The binder covers a surface of the Cupin 2 conserved barrel domain-containing protein from Bdellovibrionales that runs from an exposed strand edge, across a short helix, to a patch of charged side chains on neighbouring strands.

Target sequence: MKITRWTAEIPPSKNILIQLIQAEGLDYSEIEIKSGLKLTNNRTQLREFIQIVSGELIFNLSGTQFALRAGDKLELPPNTLYSYSNLKNESCLFLNSKTI

Starting design, an 81-residue minibinder: QITTVRDGVRTTHYPSIFSKDFLRALLAGYAREKRGEISRAEAVRELARRFPENADATANLLVALPAYEPESVARIERAVQ

Predicted complex (target, then binder):
Amino acid sequence: MKITRWTAEIPPSKNILIQLIQAEGLDYSEIEIKSGLKLTNNRTQLREFIQIVSGELIFNLSGTQFALRAGDKLELPPNTLYSYSNLKNESCLFLNSKTI
Amino acid sequence: QITTVRDGVRTTHYPSIFSKDFLRALLAGYAREKRGEISRAEAVRELARRFPENADATANLLVALPAYEPESVARIERAVQ
Repeated sequence: MKITRWTAEIPPSKNILIQLIQAEGLDYSEIEIKSGLKLTNNRTQLREFIQIVSGELIFNLSGTQFALRAGDKLELPPNTLYSYSNLKNESCLFLNSKTI
Repeated sequence: QITTVRDGVRTTHYPSIFSKDFLRALLAGYAREKRGEISRAEAVRELARRFPENADATANLLVALPAYEPESVARIERAVQ
């Protein structure tokens, strides 16, 4: 598991985040999680990348809890058990890519 | 593109759209810029002339690449093999 925070000199717009994923040759899904929704005990089958476009998600894995916000990227190895929750009053939009 | 809605979760799938030729040229331009052989503005202009359909992406990617960790750059290099 690896977290990468956004540090580039430009804001992490949705368009830029998509272009970075596409530069790696990856397909992606755009996923919206409405306020109050959560995913519990999901297990990755492939390596996954989750990059937050807007809003915030609280992740829980391996006994550790942390927040991701716009521009933040999470890499999850295969067979990783994780959960997340949107505790904000707004939707969270994130990009999800999978690779071997 | 396919959009699905399940339990209030909206999911839309998108394929990768950059050609290997473009990505190879982008990495070459980045390397030349990093070595001081050309400026970022020169790299953007050259790539945008060769790949006008990707002109916006070129400018964004060259600005954002310094924020990439080494593993991300390696993933791009593998994608263009």

All structures and effects on binding described here are computed by a structure prediction model, and none has been measured in the laboratory.

In the starting design, binder strand 2 pairs with the target strand from Y28 to E32. The following loop and helix 3 lie against target Q19, L20, Q22 and A23, while helix 4 reaches target K2, E24 and F49. Each mutant is made from, and compared with, the best design up to that point, called the reference. Edits always refer to binder residues.

## Mutant 1: L61T

L61T is predicted to impair binding and is not kept. In the reference, L61 projects from helix 3 onto Q19, L20 and A23 of the target helix. The mutant cannot be placed reliably on the target, so its contacts are unknown. Threonine is shorter and more polar than leucine, and probably fills this site less well.

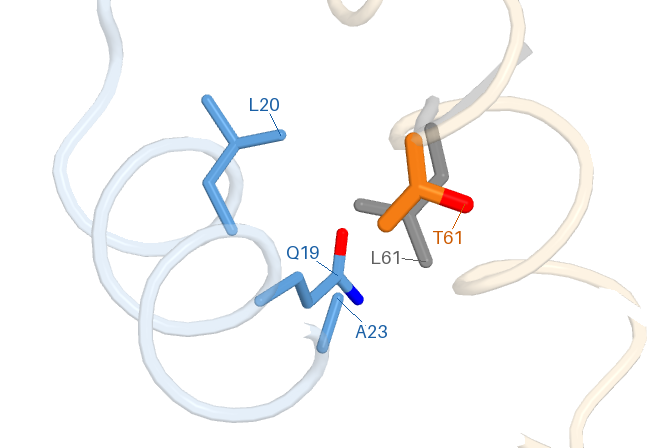
L61T beside target Q19, L20 and A23, with the old side chain in gray, the new one in orange and target residues in blue. Each close-up shows one of several predicted models, with close polar atoms joined by dashes; the discussion ignores those that don't recur across predictions.

## Mutant 2: P15L and E71K

With P15L and E71K, predicted binding is greatly reduced, and both are discarded. Loop residue P15 only grazes target Q22 and D27, whereas E71 in helix 4 forms a salt bridge with target K2. The mutant's binding geometry is uncertain. Lysine could repel target K2, and losing proline could loosen the loop, but these effects cannot be separated.

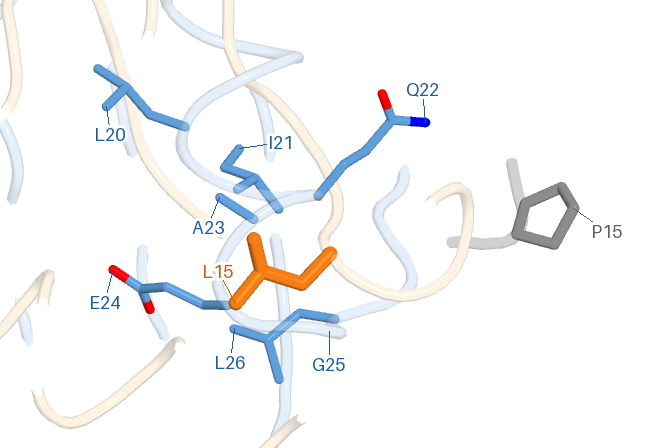
P15L, overlaid on the reference pose, with target residues L20 to L26.

## Mutant 3: R10K and A57K

Combining R10K with A57K reduces predicted binding, so the reference stands. Binder R10 holds target E32 through both backbone hydrogen bonding and a salt bridge, and A57 in helix 3 rests against target Q19. No dependable complex emerges for the mutant. R10K conserves the charge, making the long, charged side chain at position 57 the more plausible, though unproven, cause.

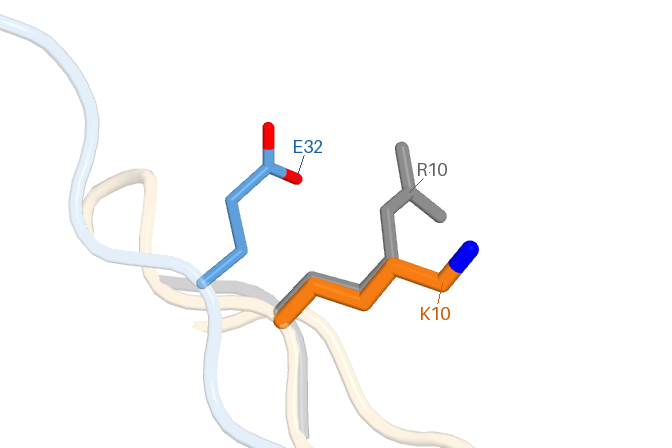
R10K with target E32.

## Mutant 4: S16N and E69T

S16N with E69T leaves predicted binding essentially unchanged, and neither loop edit is retained. Like serine, N16 contacts target G25 and makes a backbone hydrogen bond to target D27, and it also reaches target Q22. Binder position 69 stays peripheral. A new hydrogen bond from binder S72 to target E24 brings no evident net benefit.

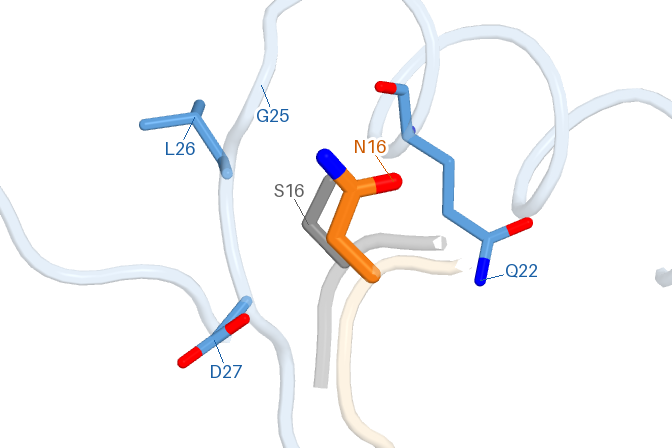
S16N with target Q22, G25, L26 and D27.

## Mutant 5: V9I and Y68K

Together, V9I and Y68K are predicted to improve binding, and this mutant becomes the reference. In strand 2, I9 lies against target I33 as valine did, perhaps burying more nonpolar surface. Loop residue Y68 had contacted target L20 and hydrogen-bonded to its backbone, whereas K68 finds no stable partner. Binder F18 also loses touch with target Q19, so the contacts do not readily explain the gain.

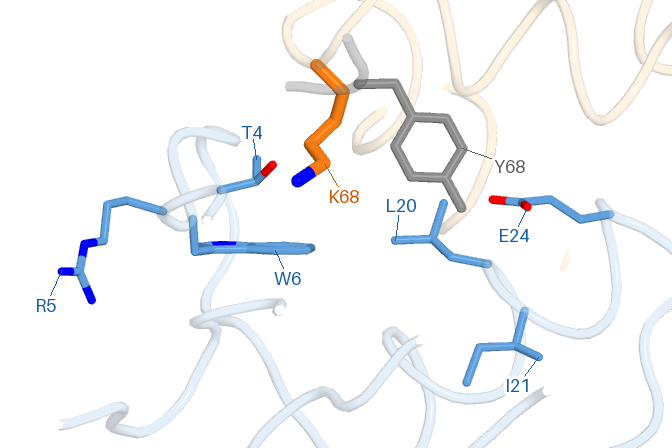
Y68K with target T4, R5, W6, L20, I21 and E24.

## Mutant 6: L23R

Predicted binding is improved by L23R, which is carried forward. Leucine at this helix 1 position touches target A23. Arginine keeps that contact and extends to target G25, suggesting that its length and polar tip suit the place where the target helix turns into a loop. Elsewhere, binder A67 and K68 settle against target A8 and L20, respectively, although K68 also nears the like-charged target K73.

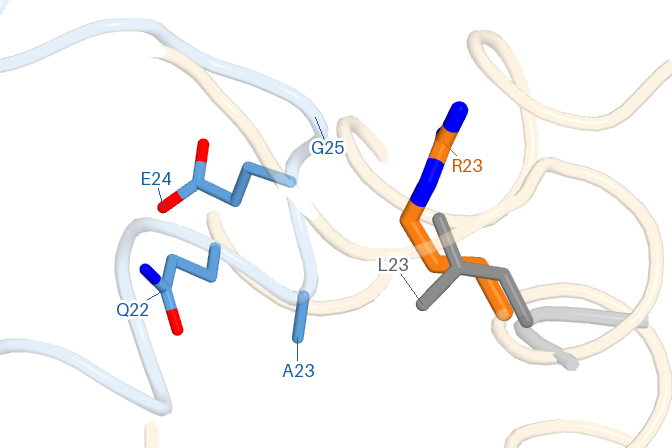
L23R with target Q22, A23, E24 and G25.

## Mutant 7: Q1G and K68Y

Q1G with the reversion K68Y improves predicted binding, and both enter the reference. Binder position 1 has no lasting contact in either form. Y68 keeps the contact with target L20 and hydrogen-bonds to target E24 and K73. Exchanging a likely repulsion for hydrogen bonding is a reasonable explanation, although Q1G is not tested separately.

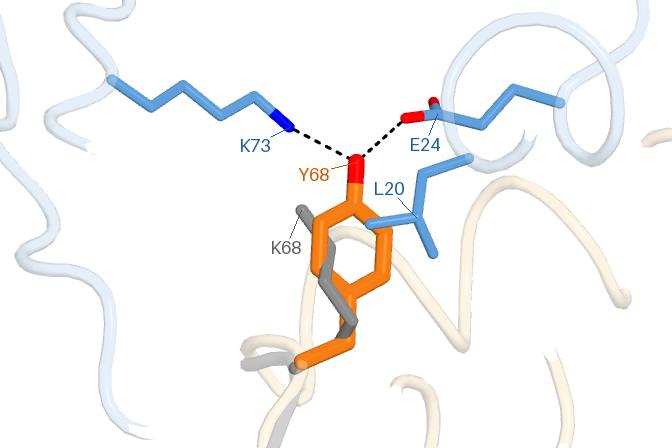
K68Y with target L20, E24 and K73.

## Mutant 8: S16V and A57Y

The pair S16V and A57Y is predicted to impair binding and is dropped. V16 preserves the serine's contacts and adds target Q22, while Y57 still meets target Q19. Nearby, however, binder N60 loses its hydrogen bond to target Q19 and its contact with target I16. A bulky residue at position 57 may disturb this part of helix 3, which would also fit mutant 3.

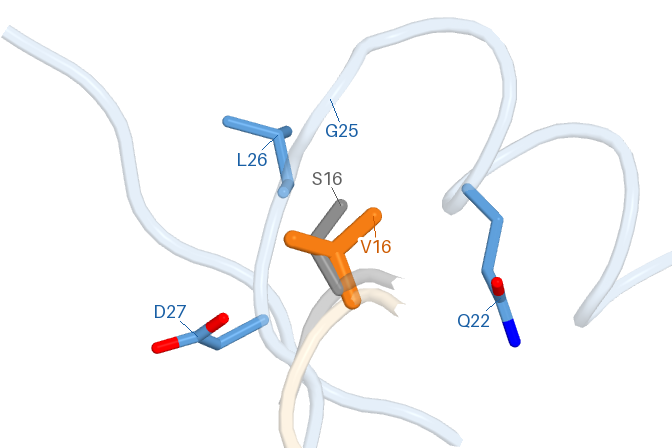
S16V with target Q22, G25, L26 and D27.

## Mutant 9: T12N and E69N

Predicted binding is reduced with T12N and E69N, and neither is adopted. Binder position 12 keeps its backbone pairing with target E30. E69, which in the current reference forms a salt bridge with target K2, gives way to an asparagine that hydrogen-bonds to target T4. The lost charge may matter, as may asparagine's weaker preference for strands compared with threonine.

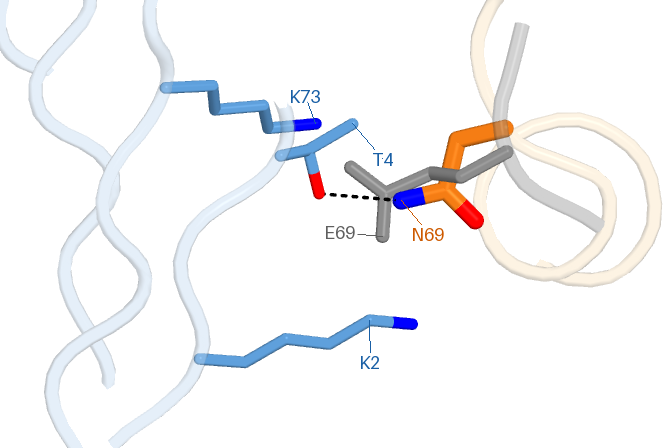
E69N with target K2, T4 and K73.

## Mutant 10: H13E, R23L and E46R

H13E, R23L and E46R together are predicted to impair binding severely, leaving the reference in place. In strand 2, E13 lacks the histidine's hydrogen bond to target S29. L23 retains target A23 but no longer reaches G25, and position 46 in helix 2 stays out of contact. R23L reverses the favorable edit of mutant 6, so it probably contributes to the loss.

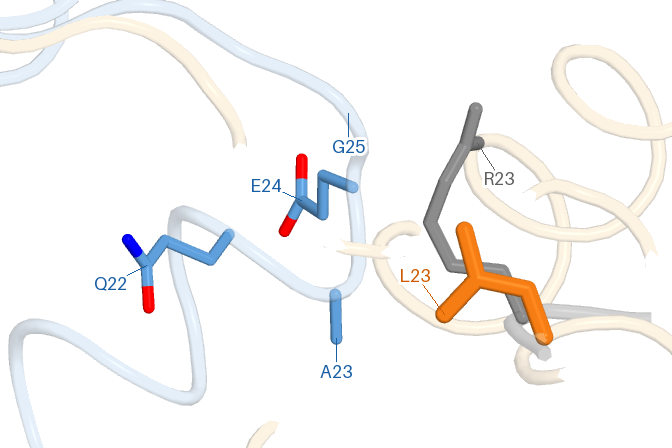
R23L with target Q22, A23, E24 and G25.

## Mutant 11: G8I

G8I alone greatly reduces predicted binding and is rejected. G8 sits in the loop before strand 2, at the fringe of the interface. With isoleucine there, the binder shifts and the strand pairing changes register: binder D7 replaces R10 opposite target E32, and binder I9 leaves target I33 and L39 to pair with E30. Glycine probably permits a turn that a branched side chain disfavors.

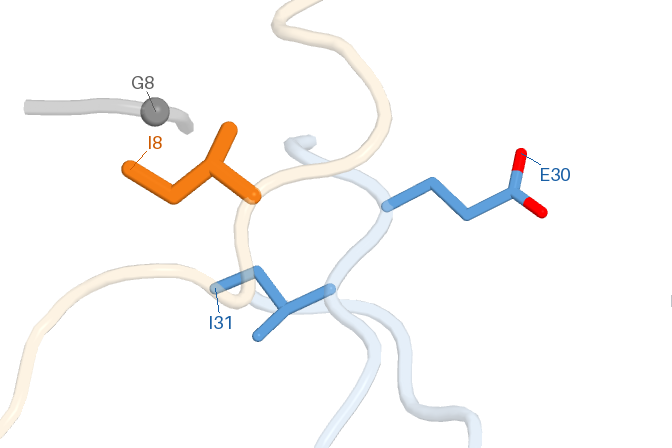
G8I with target E30 and I31, the reference binder overlaid on the mutant pose.

## Mutant 12: Y14M and F18Y

Y14M plus F18Y makes no appreciable difference to predicted binding, and the reference is retained. M14 maintains both backbone pairing and side-chain contact with target Y28. In the following loop, Y18 covers target Q19, Q22 and A23 as phenylalanine does. Both sites appear to accept these similarly large side chains, even though binder E71 loses its salt bridge with target K2.

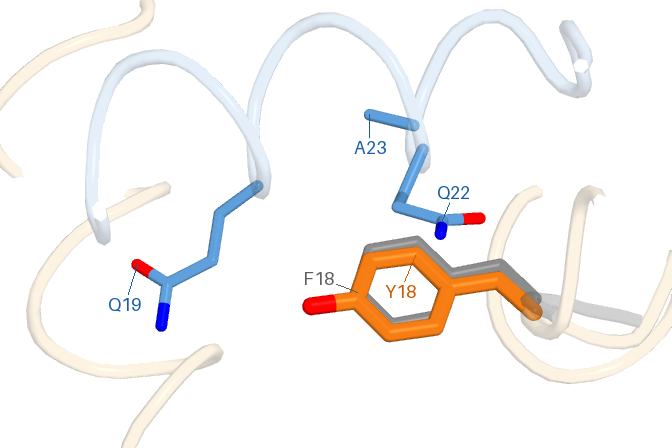
F18Y with target Q19, Q22 and A23.

## Mutant 13: R10K and E71T

Predicted binding is about the same with R10K and E71T, which are not carried forward. K10 preserves backbone pairing with target E32, adding to the suspicion that A57K was the burden in mutant 3. T71 gives up the salt bridge with target K2 but also removes a negative charge near target E75, and these effects may cancel.

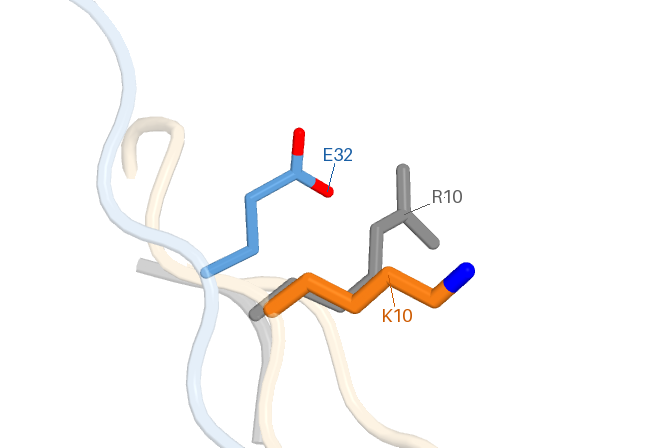
R10K beside target E32.

## Mutant 14: H13E, E33V and E69D

With H13E, E33V and E69D, predicted binding is improved, and all three join the reference. E13 loses the hydrogen bond to target S29, and position 33 in helix 1 remains off the interface. D69 keeps the salt bridge with target K2 and the contact with T4, but no longer lies close to target E75. Binder Y68 gains a hydrogen bond to target Q51. The shorter acid may relieve repulsion, though no edit is isolated here.

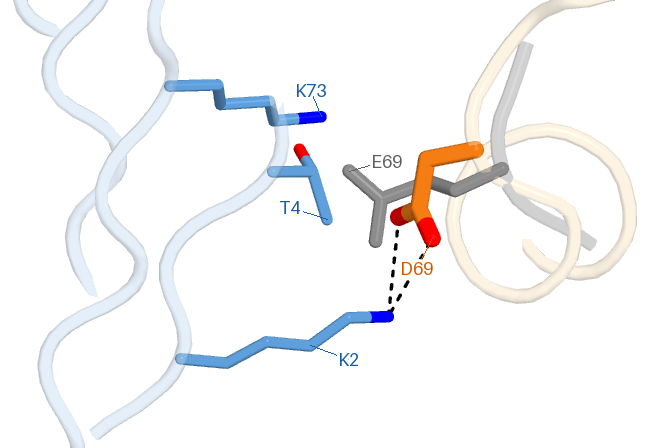
E69D with target K2, T4 and K73.

## Mutant 15: G8Q

G8Q is predicted to impair binding, so glycine stays. Glutamine only brushes target L37, and the strand register holds. Farther away, binder A64, A67 and Y68 lose their respective contacts with target W6, T7 and Q51, while some others form. Local contacts offer little explanation, but the result agrees with mutant 11 in suggesting that this loop needs glycine's backbone freedom.

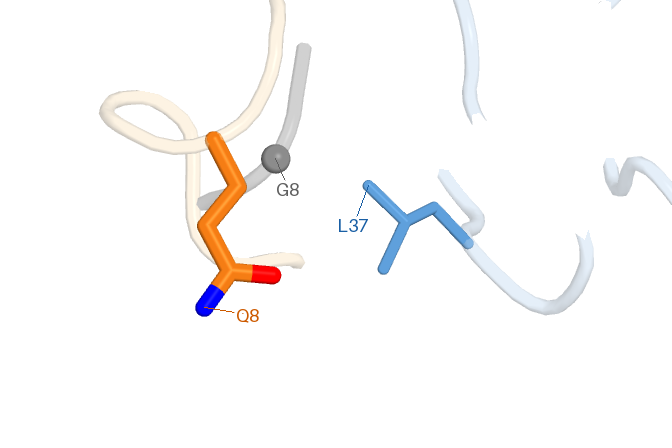
G8Q with target L37.

## Mutant 16: F18L and N60F

F18L with N60F sharply reduces predicted binding and is set aside. L18 touches target Q22 and A23 but loses Q19. In helix 3, F60 contacts target W6, A8 and I16 at the expense of asparagine's hydrogen bond to Q19, and binder V63 and A64 lose target I10 and W6, respectively. Both edits thus withdraw from target Q19, and the new ring may displace its neighbours.

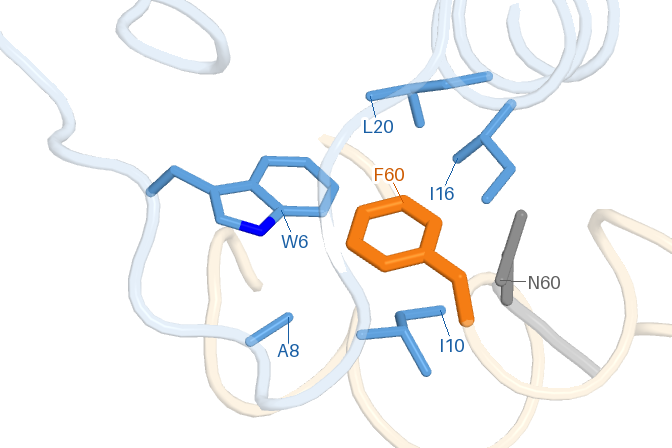
N60F with target W6, A8, I10, I16 and L20, the reference binder overlaid on the mutant pose.

## Mutant 17: F18L and R75W

When F18L is paired with R75W, predicted binding is greatly reduced, and neither is kept. L18 again loses target Q19. In helix 4, R75 lies against target F49 and forms a salt bridge with target E75, whereas tryptophan abandons both for target E24. Binder Y68 also loses its hydrogen bond to target K73. Disruption of this polar network is a plausible cost, but F18L, shared with mutant 16, could underlie both results.

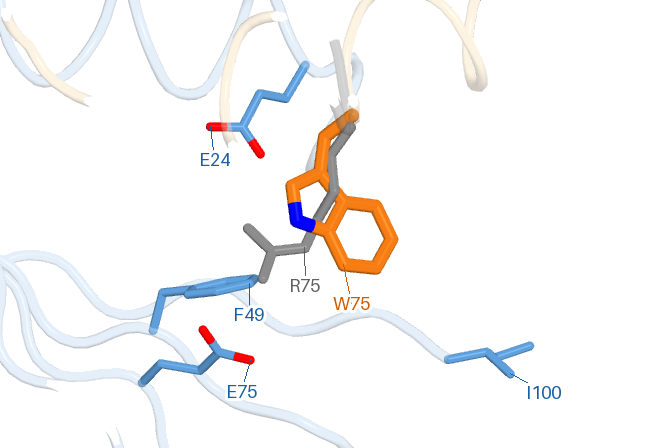
R75W with target E24, F49, E75 and I100.

## Mutant 18: F18W and L61I

F18W and L61I leave predicted binding effectively unchanged and are not adopted. W18 keeps target Q19 and Q22 and adds A23, while I61 contacts target Q19 and L20 just as leucine does. Preserving an aromatic ring and a sizeable aliphatic side chain seems sufficient. Isoleucine is branched like threonine, so size or polarity more likely explains mutant 1.

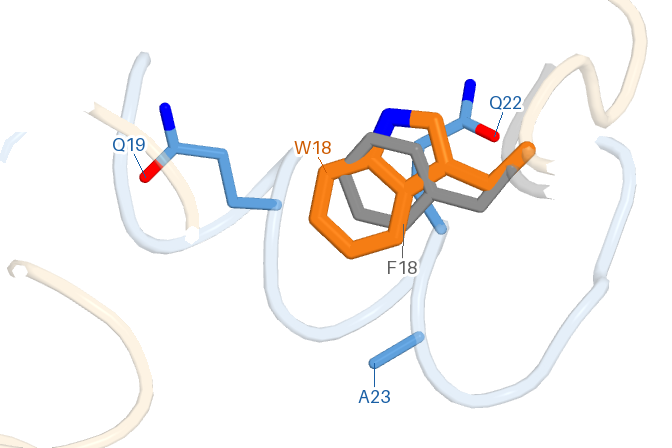
F18W with target Q19, Q22 and A23.

## Mutant 19: Y14H, R23L and D69E

The combination of Y14H, R23L and D69E is predicted to impair binding strongly and is discarded. H14 still pairs with target Y28 but lacks tyrosine's contact with target E30. L23 again falls short of target G25, and E69 here holds neither target K2 nor T4. Each edit removes contact, so the loss may be shared, with independent evidence only for position 23.

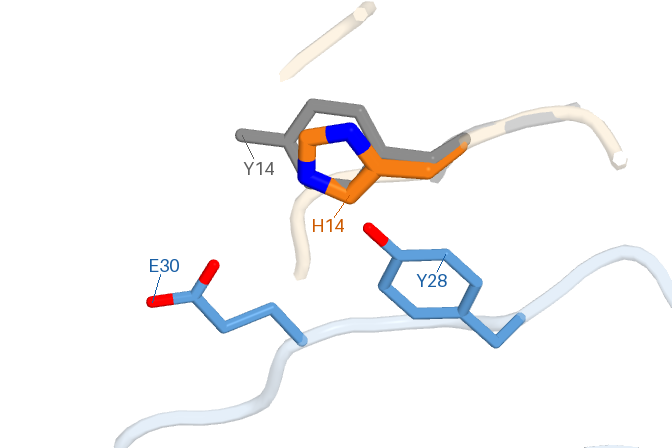
Y14H with target Y28 and E30.

## The resulting design

Mutant 14 is the best design overall, with predicted binding greatly improved over the start. It carries Q1G, V9I, H13E, L23R, E33V and E69D.

Final sequence: GITTVRDGIRTTEYPSIFSKDFRRALLAGYARVKRGEISRAEAVRELARRFPENADATANLLVALPAYDPESVARIERAVQ

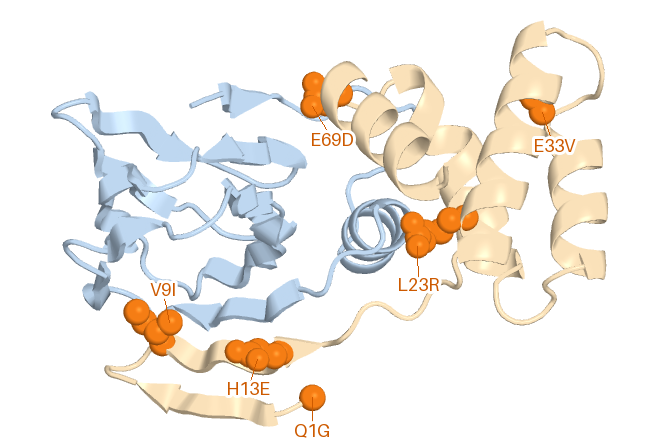
The final complex, with the target in pale blue, the binder in pale orange and side chains that differ from the start as orange spheres.

## What the target wants from a binder

Along the strand edge, the predictions favor backbone pairing of binder positions 10, 12 and 14 with target E32, E30 and Y28. This goes with glycine at position 8 and a nonpolar residue at position 9 facing target I33.

Over the target helix, they favor an aromatic ring at binder position 18, leucine or isoleucine at 61, a small residue at 57 and asparagine at 60, all gathered around target Q19. Arginine at binder position 23, reaching target G25, is the only predicted gain shown by a single edit.

At the charged patch, the favored binder has Y68 hydrogen-bonding to target Q51 and K73, aspartate at 69 beside target K2, and R75 against target F49 and E75.

The predictions argue against replacing binder G8, placing a small polar residue at 61 or returning to leucine at 23. Less certainly, because these edits occur only in combinations, they also disfavor leucine at 18, bulky residues at 57 or 60, lysine at 71 and tryptophan at 75.